The binder covers a largely helical surface of a bacterial RNase III domain-containing protein, where small and hydrophobic side chains lie among charged ones. The binder is a nanobody, numbered sequentially along its chain. All structures and binding effects here are computed, not measured, and may be mistaken.

Target: MAEQELAWTGDAVLGLFARQHVLARLGRIDTPAFLELTSNGFLSCMGRPTRIEAEIGLVYNREGLAAAFSYIEARLLPTWRTQQSRRARQRSAR

Starting nanobody: EVQLVESGGGLVQPGGSLRLSCAASGRTSSINLMGWFRQAPGQEREFVALILSKDGFTDYSDSAKGRFTISRDNAKNTVYLQMNSLKPEDTGVYFCAAYVYIGTTYTYWGQGTQVTVSS

Mutations always refer to the binder, and each variant is compared with the parent sequence, the best design so far.

## Variant 1

Q: In CDR1, Asn32 rests on target Ala66 and Ala67 and hydrogen-bonds to Ser70. Does N32D favour or disfavour binding?

A: It strongly disfavours predicted binding, and no reliable pose emerges. A charge beside two alanines may be costly in this parent sequence, though no contacts confirm that.

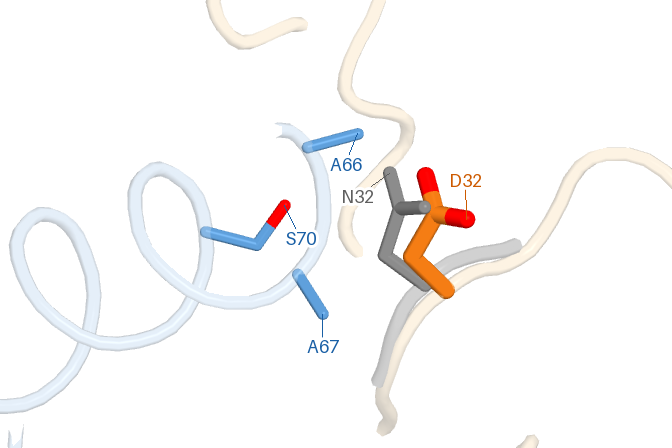
N32D overlaid on the parent pose near target Ala66, Ala67 and Ser70, with the old side chain gray, the new orange and target residues blue. Only one of the repeated predictions is pictured each time, with dashes for its possible hydrogen bonds; some don't hold up in repeat predictions, and the text doesn't count them.

## Variant 2

Q: Leu52 in CDR2 sits against target Val59 and Glu63. Does L52F improve or worsen binding?

A: It worsens predicted binding greatly, leaving the pose uncertain. Phenylalanine is still hydrophobic, so its size or shape is the likelier problem.

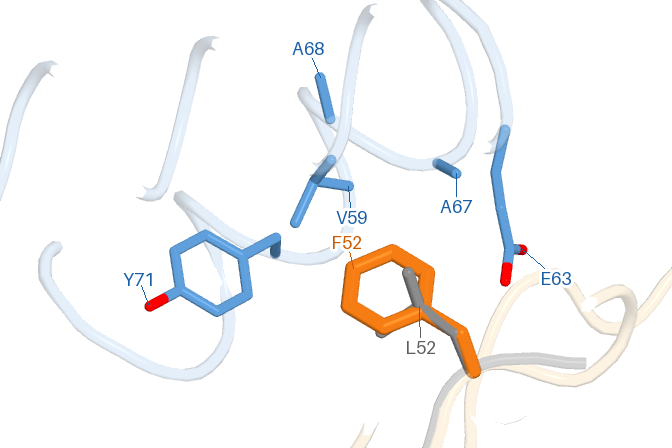
L52F overlaid on the parent pose near target Val59, Glu63 and Tyr71.

## Variant 3

Q: Phe57 in CDR2 touches target Val59. What is your verdict on F57E: help, hindrance or neither?

A: A major hindrance, by prediction, with no dependable pose. A carboxylate may be unwelcome beside the hydrophobic valine.

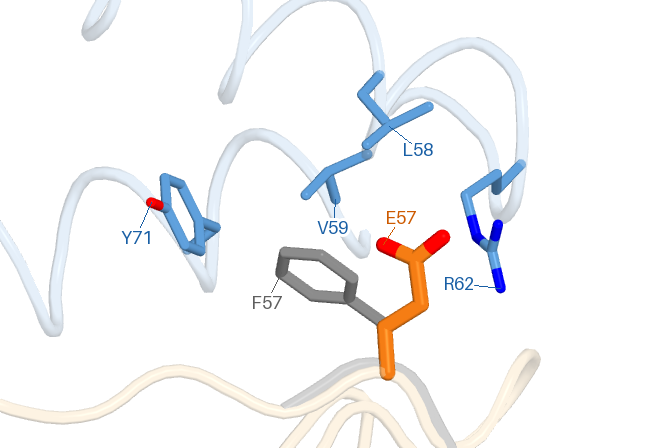
F57E overlaid on the parent pose near target Leu58, Val59 and Arg62.

## Variant 4

Q: Asn32 contacts target Ala66, Ala67 and Ser70. In CDR3, Val100 grazes Ser70 and Thr107 has no lasting contact. Suppose N32D+V100I+T107I were introduced: what would happen?

A: Binding would probably weaken sharply. The model finds no convincing pose, as with N32D alone, so the two isoleucines bring no evident rescue.

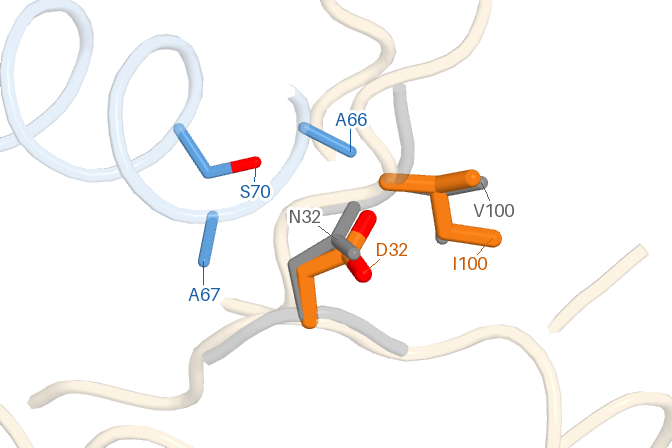
N32D+V100I overlaid on the parent pose near target Ala66, Ala67 and Ser70.

## Variant 5

Q: Phe57 touches target Val59. In CDR3, Tyr99 lies on Ser70, Glu73 and Ala74, and Thr105 on Glu73. Is F57R+Y99H+T105D a good idea or a bad one?

A: A bad idea; predicted affinity drops. Arg57 shifts to target Leu58, His99 keeps the tyrosine's partners, and Asp105 puts a negative charge near target Glu73. That repulsion could contribute, but no mutation is isolated.

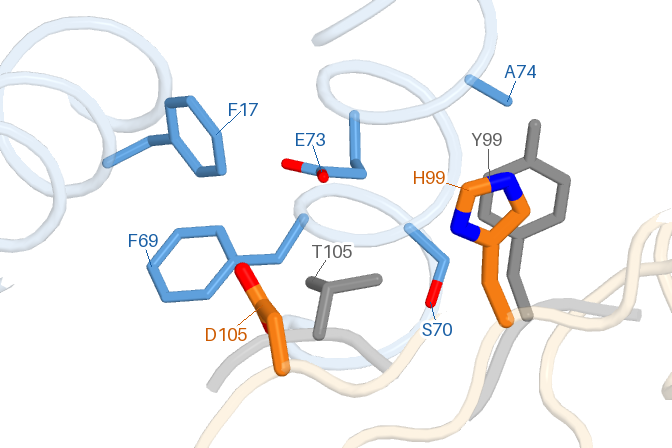
Y99H+T105D near target Phe69, Ser70, Glu73 and Ala74.

## Variant 6

Q: Asn32 meets target Ala66 and Ala67 and hydrogen-bonds to Ser70. Is N32L a stronger binder than the parent sequence?

A: No, it is predicted to be far weaker, without a trustworthy pose. Leucine's side chain cannot hydrogen-bond to the serine, which may be part of the cost.

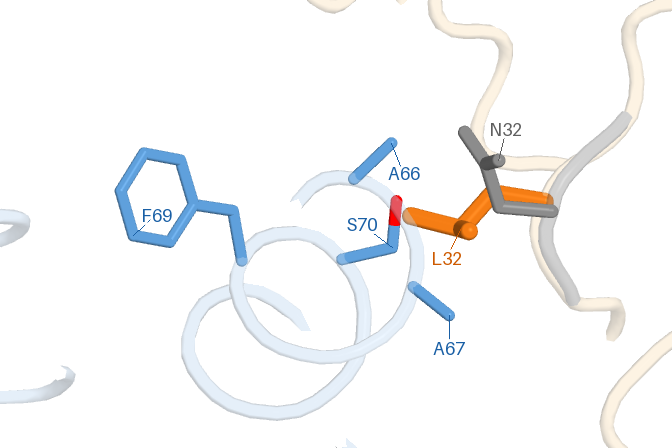
N32L overlaid on the parent pose near target Ala66, Ala67 and Ser70.

## Variant 7

Q: Tyr99 covers target Ser70, Glu73 and Ala74. Does Y99V favour or disfavour binding?

A: It does neither in the prediction. Val99 keeps Ser70 and Glu73, while binder Leu33 picks up the Ala74 it loses. An aromatic ring seems dispensable here.

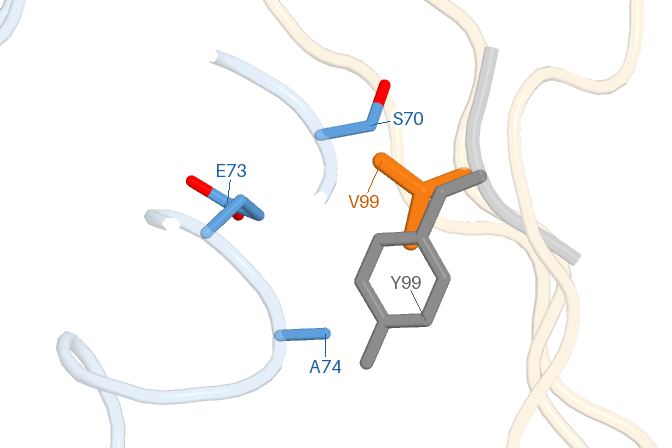
Y99V near target Ser70, Glu73 and Ala74.

## Variant 8

Q: Asp55 in CDR2 forms a salt bridge with target Arg62 and a backbone hydrogen bond with Glu63, whose like charge lies close. Does D55S improve or worsen binding?

A: It improves predicted binding and becomes the parent sequence. Ser55 loses the salt bridge, keeps the backbone bond and adds another hydrogen bond to Glu63. Relief from repulsion probably outweighs the lost ion pair. Binder Asn32 and Leu33 also gain packing on target Ser70 and Ala74, respectively.

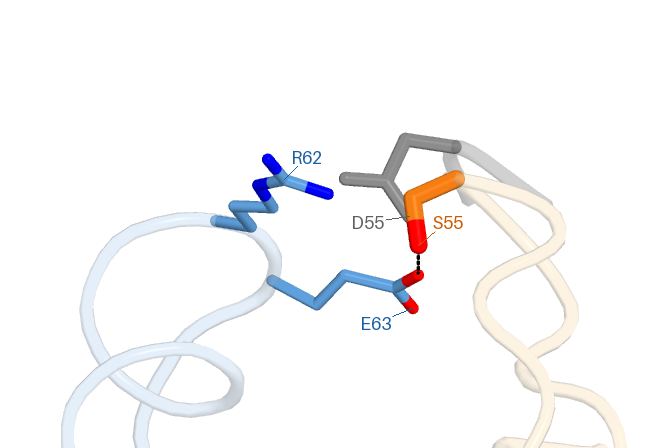
D55S near target Arg62 and Glu63.

## Variant 9

Q: Tyr101 in CDR3 leans on target Ala66 and Phe69. Is Y101N a help, a hindrance or neither?

A: Neither, really, as modelled. Asn101 reaches both residues, suggesting that this contact does not need a large ring.

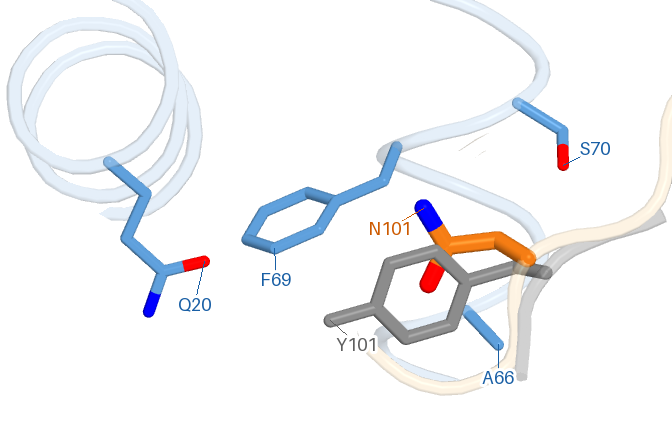
Y101N near target Gln20, Ala66 and Phe69.

## Variant 10

Q: Asn32 now nestles against target Ala66, Ala67 and Ser70, hydrogen-bonding to the serine. What would happen with N32F?

A: Binding would probably weaken. Phe32 keeps the alanines but loses all contact with Ser70. As with leucine, a hydrophobic side chain seems a poor substitute for a small hydrogen-bonding one.

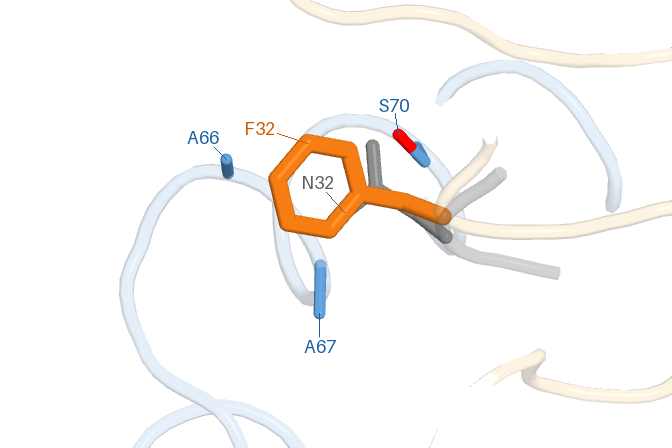
N32F near target Ala66, Ala67 and Ser70.

## Variant 11

Q: Tyr99 now rests on target Glu73 and Ala74. Y99N: good idea or bad idea?

A: A bad idea; predicted binding falls steeply and the pose is unresolved. Since valine was tolerated in the earlier parent sequence, nonpolar surface may matter more than size.

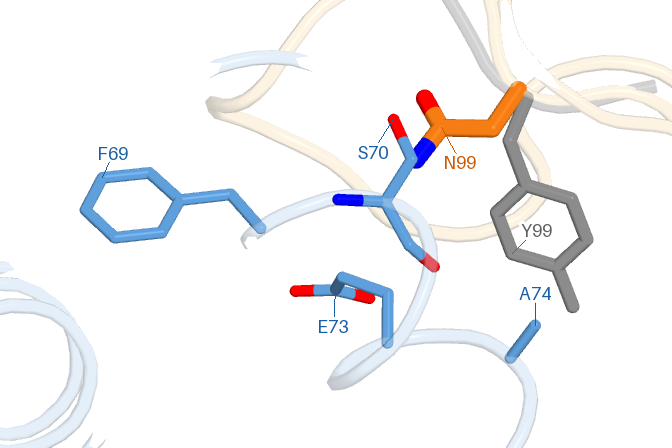
Y99N overlaid on the parent pose near target Ser70, Glu73 and Ala74.

## Variant 12

Q: Leu52 contacts target Val59 and Glu63. Does L52K bind more strongly than the parent sequence?

A: No, the prediction is much weaker, with no settled pose. Although an acid is nearby, this site seems to want a compact hydrophobic group, which would also explain the phenylalanine result.

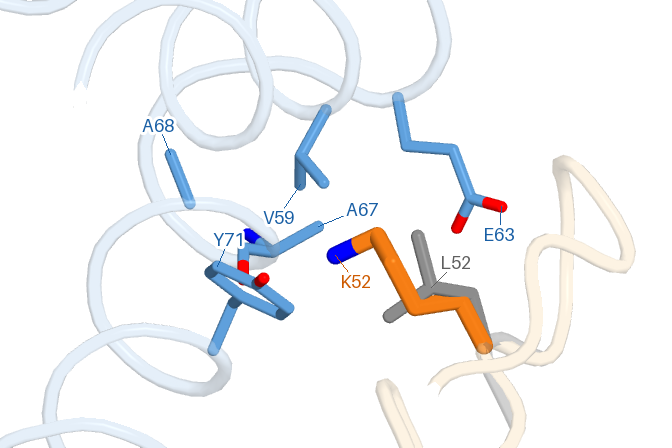
L52K overlaid on the parent pose near target Val59, Glu63 and Tyr71.

## Variant 13

Q: Lys54 in CDR2 touches target Glu63 and shares a backbone hydrogen bond with it. Phe57 meets Val59, and Thr105 meets Glu73. Does K54D+F57K+T105Y favour or disfavour binding?

A: It disfavours predicted binding. Lys57 forms a salt bridge with target Glu55 and touches Leu58, while Tyr105 adds target Phe17 and Phe69. Asp54 keeps the backbone bond but brings like charge near Glu63. That may offset the gains, though the three effects cannot be separated.

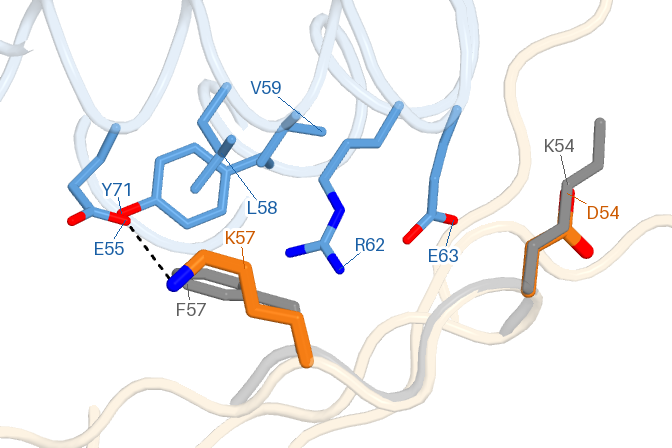
K54D+F57K near target Glu55, Leu58, Val59 and Glu63.

## Variant 14

Q: Tyr101 lies against target Ala66 and Phe69. Does Y101F improve or worsen binding?

A: Neither; the prediction looks neutral. Phe101 keeps both contacts, so the hydroxyl, which bonds to target Gln20 in the starting model, appears to add little.

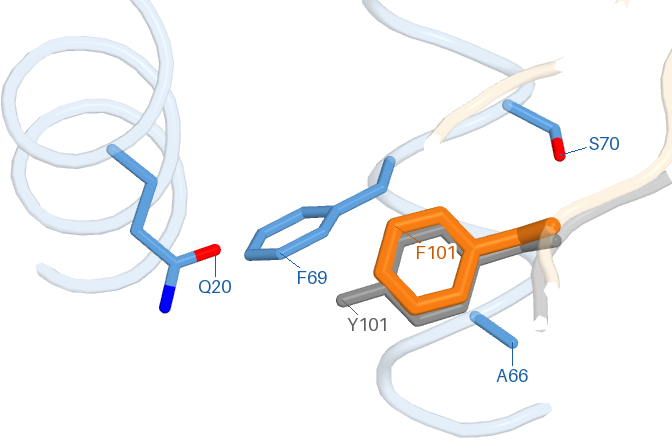
Y101F near target Gln20, Ala66 and Phe69.

## Variant 15

Q: Ser55 holds target Glu63 through packing, a backbone hydrogen bond and a second hydrogen bond. What is your verdict on S55V?

A: Neither help nor hindrance, by prediction. Val55 loses only the second bond. Serine's advantage over aspartate therefore probably comes from removing the charge. Ser55 stays.

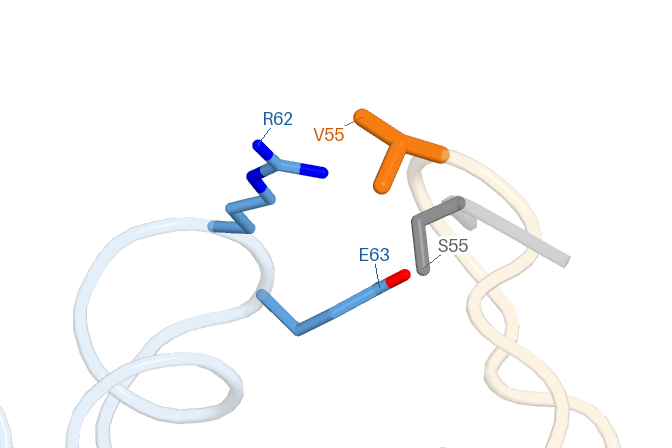
S55V near target Arg62 and Glu63.

## Variant 16

Q: Asn32 contacts target Ala66, Ala67 and Ser70, Phe57 touches Val59, and Val100 brushes Ser70. Suppose N32D+F57G+V100I were introduced: what would happen?

A: Binding would likely improve, and all three mutations enter the parent sequence. Asp32 keeps the asparagine's contacts, including the hydrogen bond, Ile100 still only brushes Ser70, and Gly57 has no stable contact. These contacts do not explain the gain, and no single mutation can be credited.

Asp32 previously appeared only in much poorer variants, so its effect seems to depend on context. Perhaps its charge is easier to accommodate once binder Asp55 or Phe57 is gone.

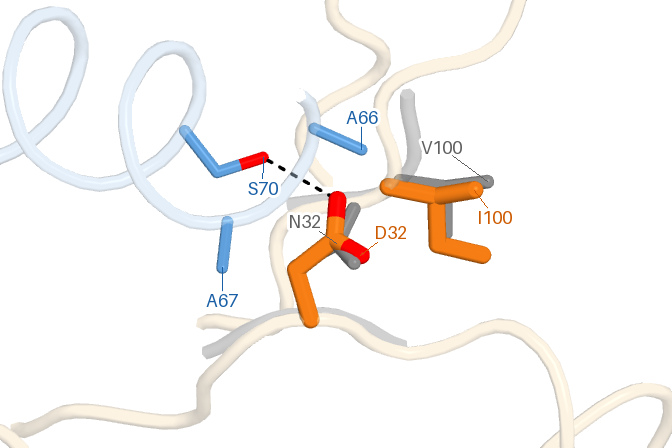
N32D+V100I near target Ala66, Ala67 and Ser70.

## Variant 17

Q: Thr105 touches target Glu73. T105M: good idea or bad idea?

A: A good idea; predicted affinity rises, and the mutation is kept. Met105 retains Glu73 and extends to target Phe69 and Ser70. Its flexible, uncharged side chain probably buries more of the helix surface.

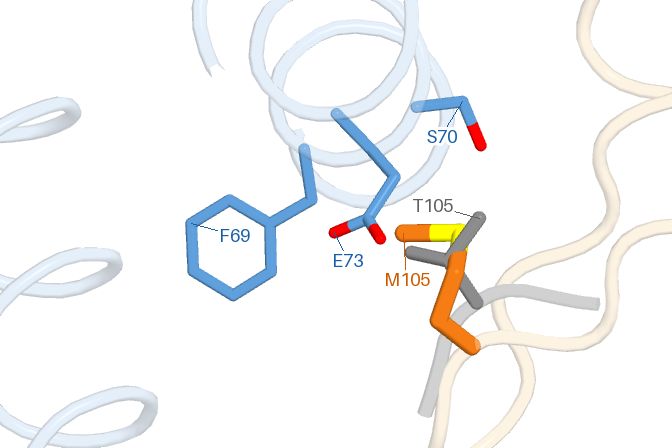
T105M near target Phe69, Ser70 and Glu73.

## What the target wants

The best design overall carries N32D+D55S+F57G+V100I+T105M. Its modelled interface is confident, and its predicted binding is far better than at the start.

Final sequence: EVQLVESGGGLVQPGGSLRLSCAASGRTSSIDLMGWFRQAPGQEREFVALILSKSGGTDYSDSAKGRFTISRDNAKNTVYLQMNSLKPEDTGVYFCAAYIYIGTMYTYWGQGTQVTVSS

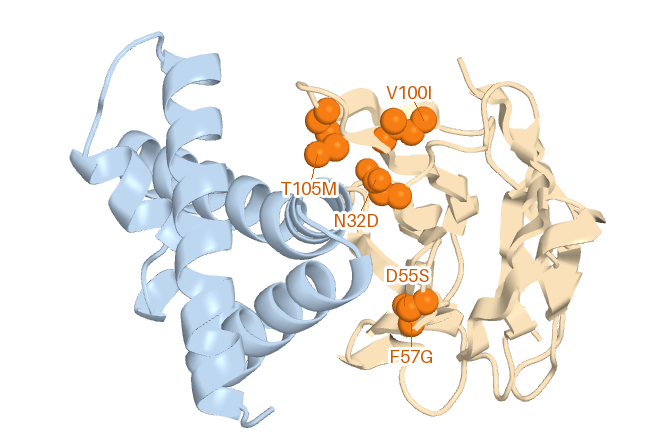
The final complex, with the target pale blue, the binder pale orange and side chains that differ from the start as orange spheres.

The predictions favour a small hydrogen-bonding side chain at binder position 32, facing target Ala66, Ala67 and Ser70. Asparagine serves, while aspartate is tolerated only in the later context. In CDR2 they favour leucine at 52 against target Val59, and an uncharged residue at 55 beside target Glu63. Position 57 can do without a side chain, at least in the combination tried.

In CDR3, they favour nonpolar surface at 99, from tyrosine or valine, and methionine at 105 reaching target Phe69. Position 101 accepts tyrosine, phenylalanine or asparagine.

Binder Leu33, Phe37, Phe47 and Leu50 cover target Tyr71, Ala74 and Arg75. Binder Asp59 pairs with target Arg75, and Glu44 hydrogen-bonds to target Thr82. These positions are never mutated, so their preferences remain untested.

The predictions argue against leucine or phenylalanine at 32, phenylalanine or lysine at 52, glutamate at 57 and asparagine at 99. They also discourage acids next to target Glu63 or Glu73, although only position 55 tests this in isolation.